# Designing a minibinder for the flagellar export chaperone FlgN

The target is FlgN from Ignavibacteriota.

Target sequence: MNDILTVLEDERVMMYELVKYAQSQQKALIYHDADELDRLATEQKELLAAMQQKEVSRWKILAAHLSISTRDASELAMSELIPTLEGYEQDVFKKLHTELKGLLGEWQLLNATNRVLAFRARTSVKEILTFFAESNVRVCNVRV

Starting binder: MRERTPAERAQRLLALLEIALVLATASDSDGEVEVESPDPERVAEIEPLVPPAARSVKKIEED

This is the structural model for those sequences.
Amino acid sequence: MNDILTVLEDERVMMYELVKYAQSQQKALIYHDADELDRLATEQKELLAAMQQKEVSRWKILAAHLSISTRDASELAMSELIPTLEGYEQDVFKKLHTELKGLLGEWQLLNATNRVLAFRARTSVKEILTFFAESNVRVCNVRV
Amino acid sequence: MRERTPAERAQRLLALLEIALVLATASDSDGEVEVESPDPERVAEIEPLVPPAARSVKKIEED
Repeated sequence: MNDILTVLEDERVMMYELVKYAQSQQKALIYHDADELDRLATEQKELLAAMQQKEVSRWKILAAHLSISTRDASELAMSELIPTLEGYEQDVFKKLHTELKGLLGEWQLLNATNRVLAFRARTSVKEILTFFAESNVRVCNVRV
Repeated sequence: MRERTPAERAQRLLALLEIALVLATASDSDGEVEVESPDPERVAEIEPLVPPAARSVKKIEED
């Protein structure tokens, strides 16, 4: 069970990092900072991939510990796992679950705003690109 | 070093905004998004990460 706690702590740290990236993403969207958006895209991709690998590791450890398949381990909610634990382990898992829910909520709120900002910015940029295409057609007769 | 034209800057920004939309859906438990991107290679790197993230979100939220 200490191996599972280590993986869950790593996942909590990675979720905190996702919140931090979403905060930086919001600023980059407000300022239309293409270089910052570019950096954040690369780093968030790498973090999401690392989180997926950590999650698979947790499934394998859980499957071995509970004598279930990896698929069945992947389908366990944290709320379903906590009652099967006792003592100190249960207390630590409850605390981790509460912290993860809090970080998830922050991440979701930031992303809701970021979707609106990105959608509005995309609409504006598409209008600018349409203007360039129409201006090019009026001035230049090349189509391809 | 070559500077981008205004049109090239707008096209680059558009591609990055599509990626930002994809990334911003990763926190939703039903995170589905379809985008038209000027940079399809980069979307192809990120888009496969969204469904696994959505499933993880669901396992944290479920009571």

All structures and effects described here come from computation, not from experiment.

## P52S

Q: What happens when serine replaces Pro52 in the binder's second helix?

A: The mutant comes out ahead in the prediction and becomes the template. Proline only rests against target Gln52, whereas serine also hydrogen-bonds to it. A hydroxyl probably suits this polar patch better.

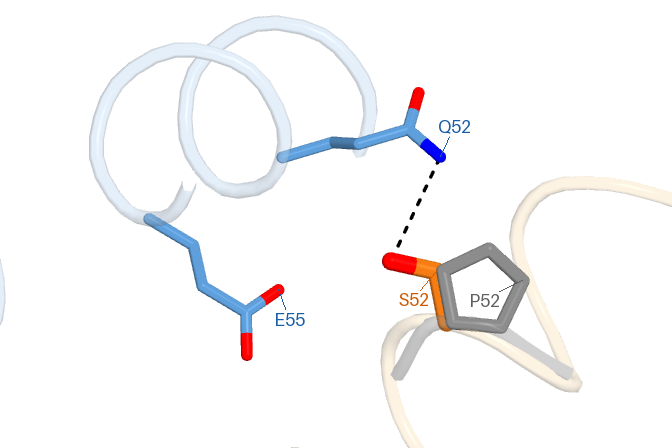
P52S beside target Gln52 and Glu55, with the old side chain gray, the new one orange and target residues blue. Dashes in these pictures mark polar contacts in a single prediction; some don't hold up in repeat predictions, and the text doesn't count them.

## G31V, I46V and S56T

Q: How do G31V in the binder's loop and I46V and S56T in its second helix affect the template?

A: They give a predicted gain, and all are kept. Val31 lies against target Arg115, where glycine had no stable contact. Val46 meets target Lys45 as isoleucine did, while Thr56 gives up serine's hydrogen bond to target Glu55. The added loop contact may help, but no substitution is tested alone.

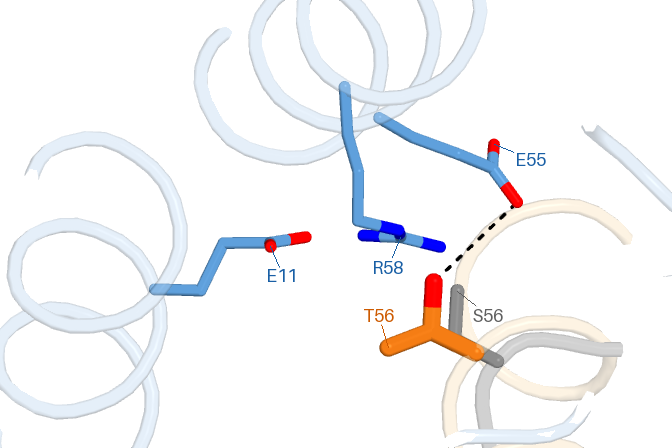
S56T with target Glu11, Glu55 and Arg58.

## L17I, A24S and E61L

Q: What follows from L17I and A24S in the first helix, with E61L in the second?

A: This mutant outperforms the template in silico and replaces it. Ile17 adds target Ala118 to leucine's contacts with Ala121 and Arg122. Ser24 keeps a backbone hydrogen bond to target Arg115 and gains one to Asn111. Leu61 trades glutamate's hydrogen bond to target Gln108 for contact with Lys101, while staying on Leu104. Closer nonpolar packing may contribute, though the credit cannot be divided.

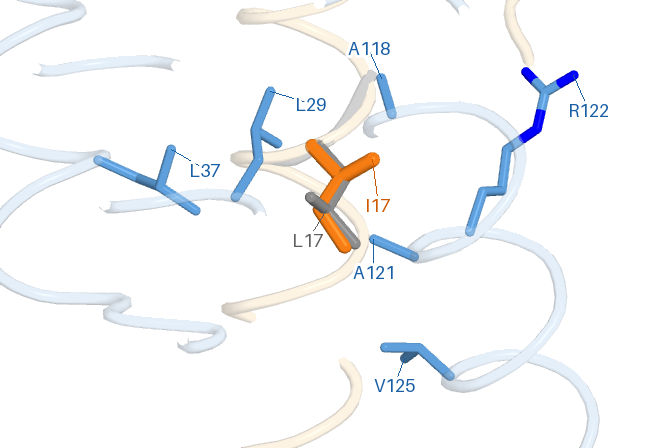
L17I among target Ala118, Ala121, Arg122 and Val125.

## I19D

Q: How does the binder respond to aspartate at position 19 of its first helix?

A: The result is a large predicted loss, so Ile19 stays. Both side chains only graze target Ala41, but binder Arg12 loses target Ala34, and binder Arg42 loses hydrogen bonds to target Asp38 and Thr42. A charge here may disturb how the binder's helices sit together.

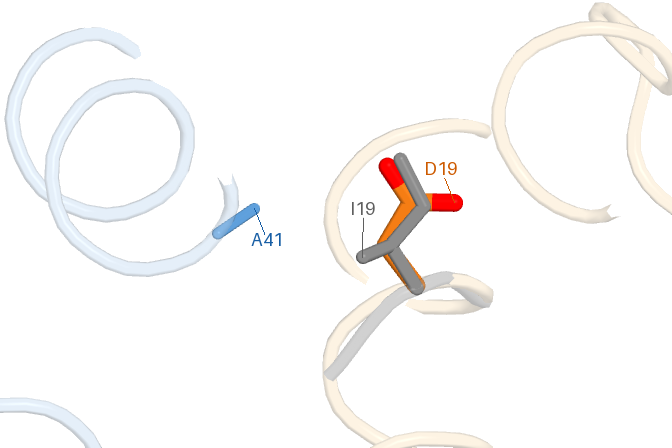
I19D near target Ala41.

## L21M, E45N and V46F

Q: What do L21M in the first helix and E45N and V46F in the second do together?

A: The mutant falls far behind in the prediction and is dropped. Met21 exchanges target Arg115 for Arg122, Asn45 forfeits the salt bridge to target Lys45, and Phe46 reaches target Ala41. Binder Arg42 again loses hydrogen bonds. Either the missing charge or the aromatic bulk could be responsible.

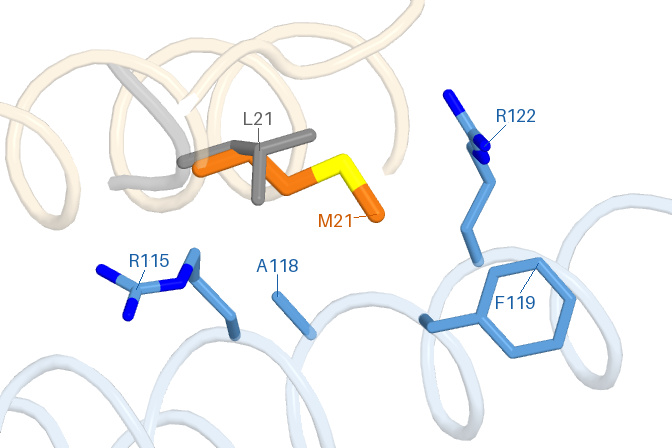
L21M with target Arg115, Ala118, Phe119 and Arg122.

## A10M

Q: Does a longer side chain at position 10 of the first helix matter?

A: The prediction hardly moves, and Ala10 remains. Alanine touches target Leu129, and methionine extends to Val125 and Ile128 as well. This extra hydrophobic contact brings no evident benefit.

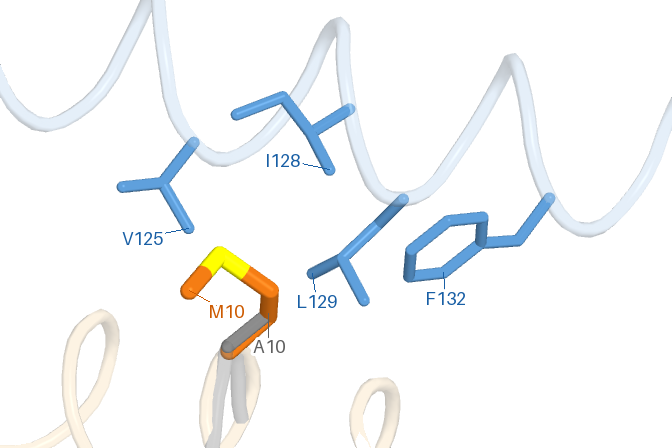
A10M beside target Val125, Ile128 and Leu129.

## A7G, A53W and D63S

Q: What is the effect of A7G in the first helix, A53W in the second and D63S at the C-terminus?

A: The predicted effect is negative, leaving the template unchanged. Gly7 loses alanine's contact with target Phe132, and residue 63 remains peripheral. Trp53 reaches target Met15, Leu48, Met51 and Trp107, which alanine at most brushed, but binder Ser52 and Arg55 lose their bonds to target Glu55. The large ring may displace its neighbors, or glycine may loosen the first helix.

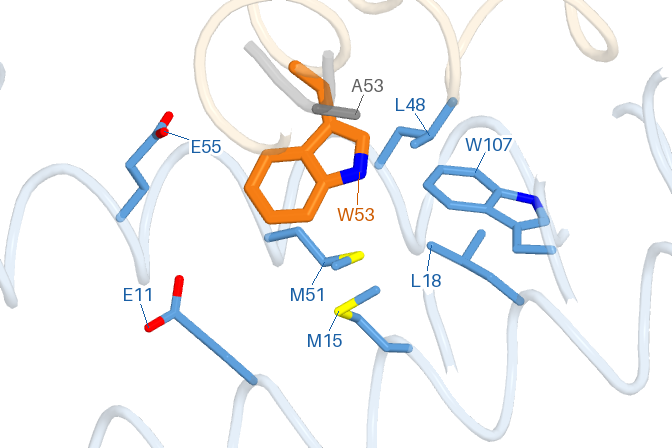
A53W among target Met15, Leu48, Met51 and Trp107.

## A10P, L13W and S27R

Q: How does the binder fare with A10P and L13W in the first helix and S27R just beyond it?

A: It underperforms badly in silico, and none is kept. Pro10 adds contact with target Ile128, and Trp13 with Leu37. Arg27, however, loses serine's packing on target Trp107 and its hydrogen bonds to Gln108 and Asn111. That loss, or proline straining the helix, could explain the result.

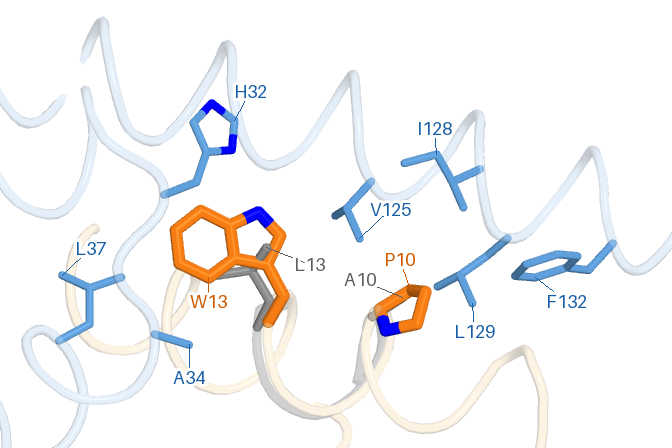
L13W and A10P near target His32, Ala34, Leu37, Val125, Ile128 and Leu129.

## R55T

Q: What if threonine replaces Arg55 in the second helix?

A: There is a predicted loss, so arginine stays. It forms a salt bridge with target Glu55 and leans on Trp59, while threonine holds neither. Both length and positive charge seem useful here.

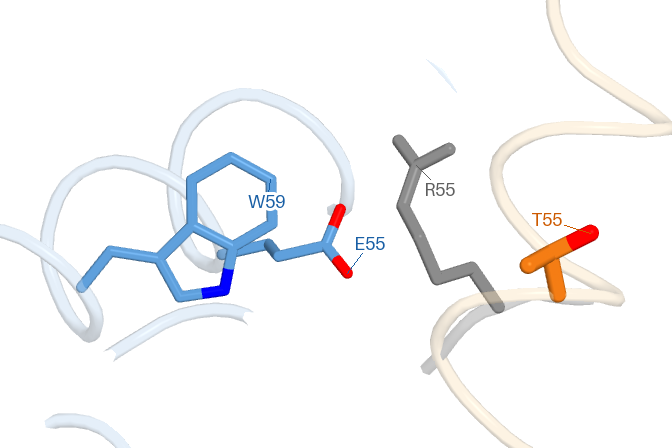
R55T with target Glu55 and Trp59.

## K59Y

Q: How does tyrosine compare with Lys59 near the end of the second helix?

A: The two are about level in the prediction, and lysine is retained. Tyrosine loses target Glu75 but gains Arg58 and Leu76. The backbone-to-backbone hydrogen bond with target Met78 survives and may matter more than the side chain.

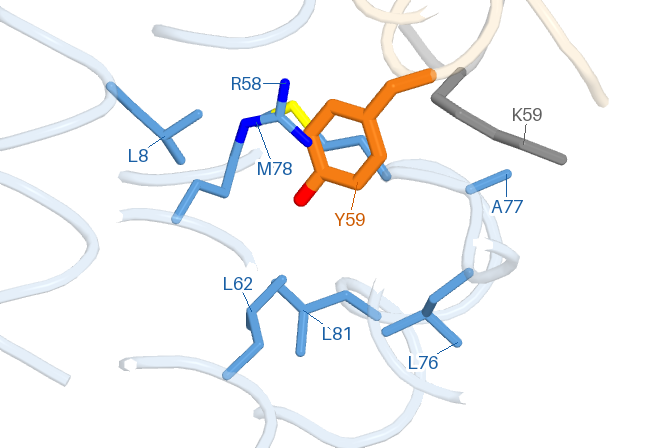
K59Y beside target Arg58, Leu76, Ala77 and Met78.

## L23G

Q: What does glycine do in place of Leu23 in the first helix?

A: The mutant comes out behind in the prediction and is set aside. Leucine sits against target Gln44, which glycine scarcely reaches. Lost packing and a more flexible helix are both plausible causes.

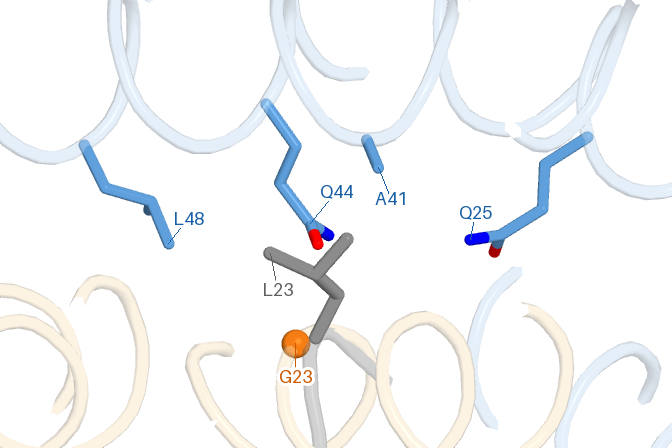
L23G near target Ala41, Gln44 and Leu48.

## L13H, V57A and D63S

Q: What comes of combining L13H in the first helix, V57A in the second and D63S?

A: The predicted effect is neutral, and the template stands. His13 keeps target His32 and Val125 but loses Ala34. Ala57 keeps target Leu104 but loses Trp107, and Ser63 stays marginal. These contacts appear dispensable, at least in this combination.

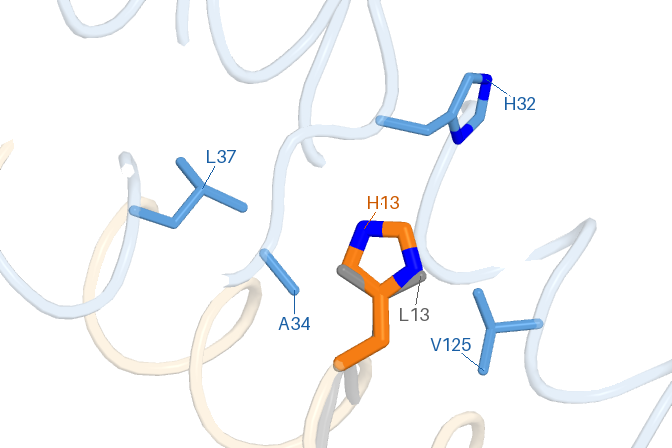
L13H with target His32, Ala34 and Val125.

## R55M, K59V and L61E

Q: How do R55M, K59V and L61E, all in the second helix, compare with the template?

A: They underperform by a wide margin in silico and are discarded. Met55 still touches target Trp59 but cannot form the Glu55 salt bridge. Val59 retains only the backbone bond to target Met78, and Glu61 swaps target Lys101 for a hydrogen bond to Gln108. The lost salt bridge echoes R55T, though the other substitutions may add to the damage.

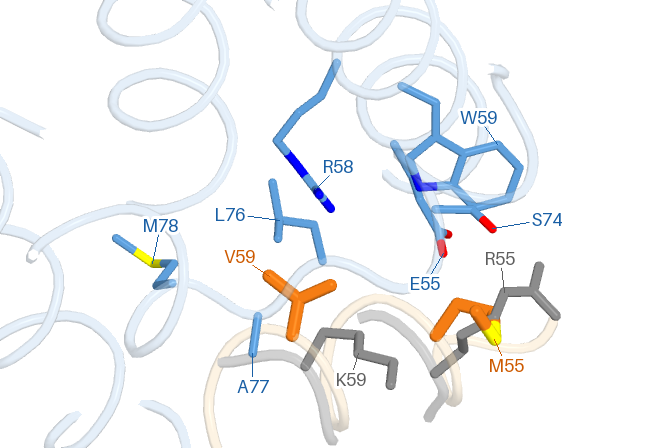
K59V and R55M near target Glu55, Trp59, Ser74, Ala77 and Met78.

## A20H

Q: What changes with histidine at position 20 of the first helix?

A: The prediction shows neither gain nor loss, so Ala20 stays. Alanine touches only target Gln25. Histidine hydrogen-bonds to Gln25 and the Leu37 backbone, and also meets Leu40 and Ala41. The cost of burying a polar ring may offset these contacts.

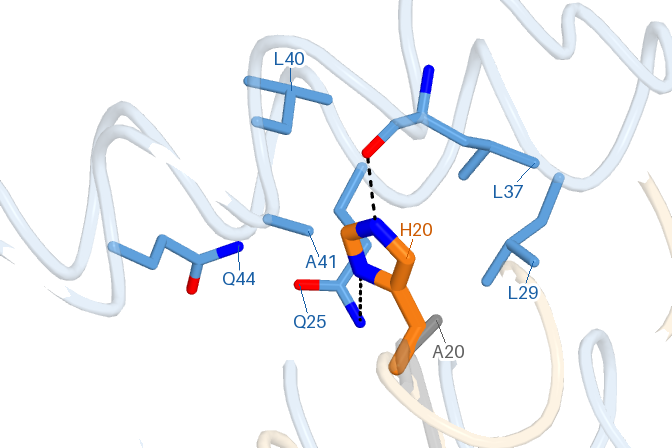
A20H among target Gln25, Leu37, Leu40 and Ala41.

## D63N

Q: Does neutralizing the binder's C-terminal aspartate have an effect?

A: The mutant ties with the template in silico and is not adopted. Either residue only skims target Ser79, so this side chain's charge seems unimportant.

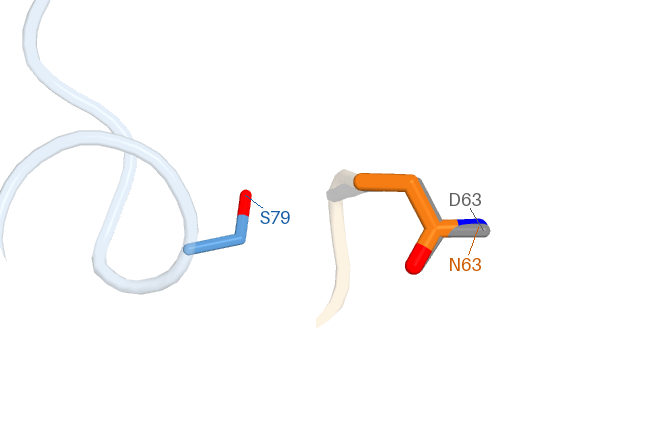
D63N beside target Ser79.

## A10E

Q: What happens when binder Ala10 becomes glutamate?

A: The predicted effect is negligible, and alanine remains. Glutamate keeps target Leu129 and adds Ile128. With methionine also tolerated, this position probably has room for long side chains of either polarity.

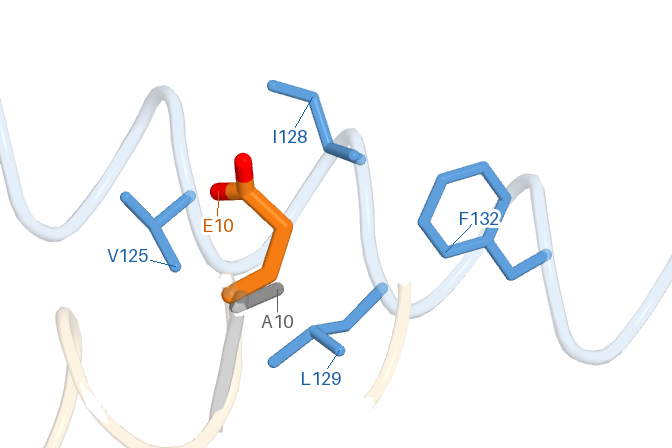
A10E near target Ile128 and Leu129.

## S27W, R42E and D63T

Q: What results from S27W in the loop, R42E in the second helix and D63T?

A: A large predicted loss rules them out. Trp27 lies against target Trp107, Gln108 and Asn111 without serine's hydrogen bonds. Glu42 loses arginine's hold on target Asp38 and Thr42, and the acidic Asp38 may repel it. Thr63 remains peripheral, making the other two the likelier causes.

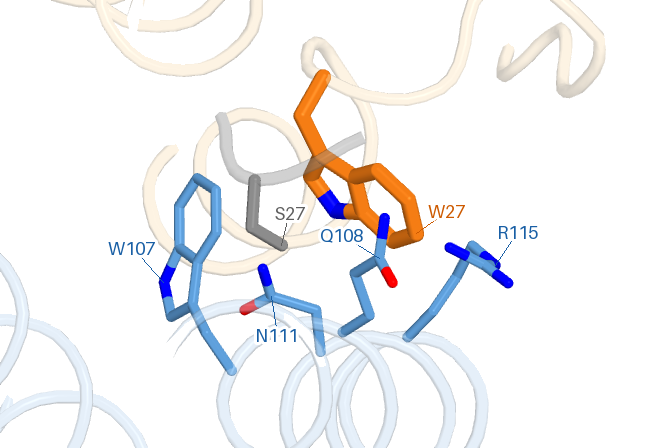
S27W with target Trp107, Gln108 and Asn111, the old binder overlaid on the new pose.

## I17V

Q: How does valine compare with Ile17 in the first helix?

A: They perform about equally in silico, and isoleucine is kept. Both contact target Ala118, Ala121 and Arg122, so either branched side chain appears sufficient.

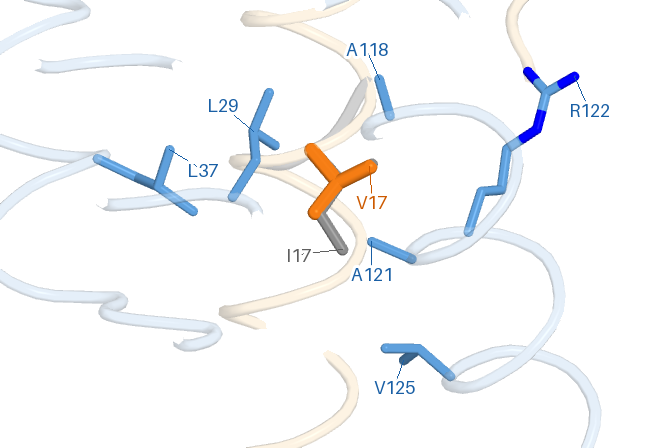
I17V beside target Ala118, Ala121 and Arg122.

## A7R, E45Q and R55L

Q: What do A7R in the first helix and E45Q and R55L in the second bring?

A: The predicted effect is negative, and the template holds. Arg7 touches target Phe132 as alanine did. Gln45 reduces the salt bridge with target Lys45 to a hydrogen bond, and Leu55 loses target Glu55 and Trp59. Every mutant lacking binder Arg55 falls behind, which points to that substitution without excluding the others.

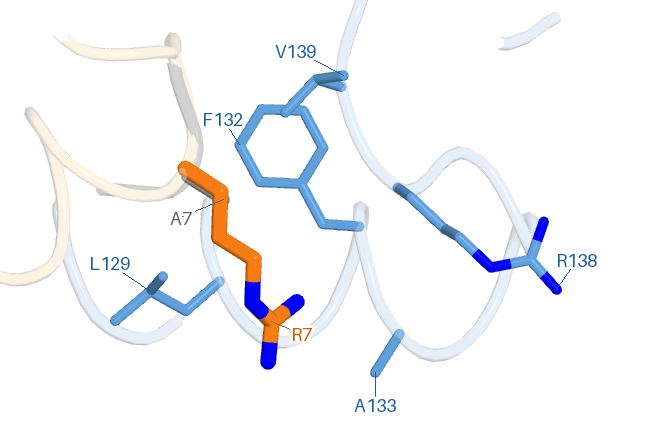
A7R near target Leu129 and Phe132.

## The best design

Q: Which design leads overall?

A: The template carrying L17I, A24S, G31V, I46V, P52S, S56T and E61L comes out far ahead of the starting binder in the prediction, with a confidently modelled interface.

Final binder: MRERTPAERAQRLLALIEIALVLSTASDSDVEVEVESPDPERVAEVEPLVPSAARTVKKILED

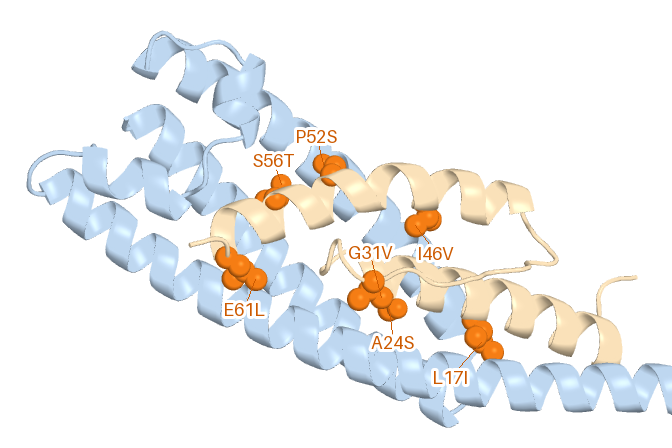
The final complex, with the target pale blue, the binder pale orange and side chains changed from the start as orange spheres.

## What FlgN wants from a binder

Q: What do the predictions favor?

A: They favor nonpolar packing flanked by matched charges. In the binder's first helix, Ile17 or Val17 and Leu21 cover the target around Ala118, while Leu23 meets target Gln44. In the second, Leu49 lies on target Leu48, and Ile60 and Leu61 on Leu104. Binder Val31 adds contact with target Arg115.

Among the charges, binder Arg55 facing target Glu55 has the clearest support. Binder Arg12 and Arg42 pair with the acidic patch at target Asp35 and Asp38, and binder Glu18 and Glu45 pair with target Arg122 and Lys45, though none of these is tested alone. Small serines suit binder positions 24, 27 and 52, where the design makes hydrogen bonds.

The predictions disfavor aspartate at binder position 19, glycine at 23 and replacing Arg55. Less certainly, they also disfavor bulk at 27, 46 or 53, proline at 10 and charge reversal at 42. Binder positions 10, 20, 59 and 63 tolerate some variation, but extra contacts at the first three bring no predicted gain.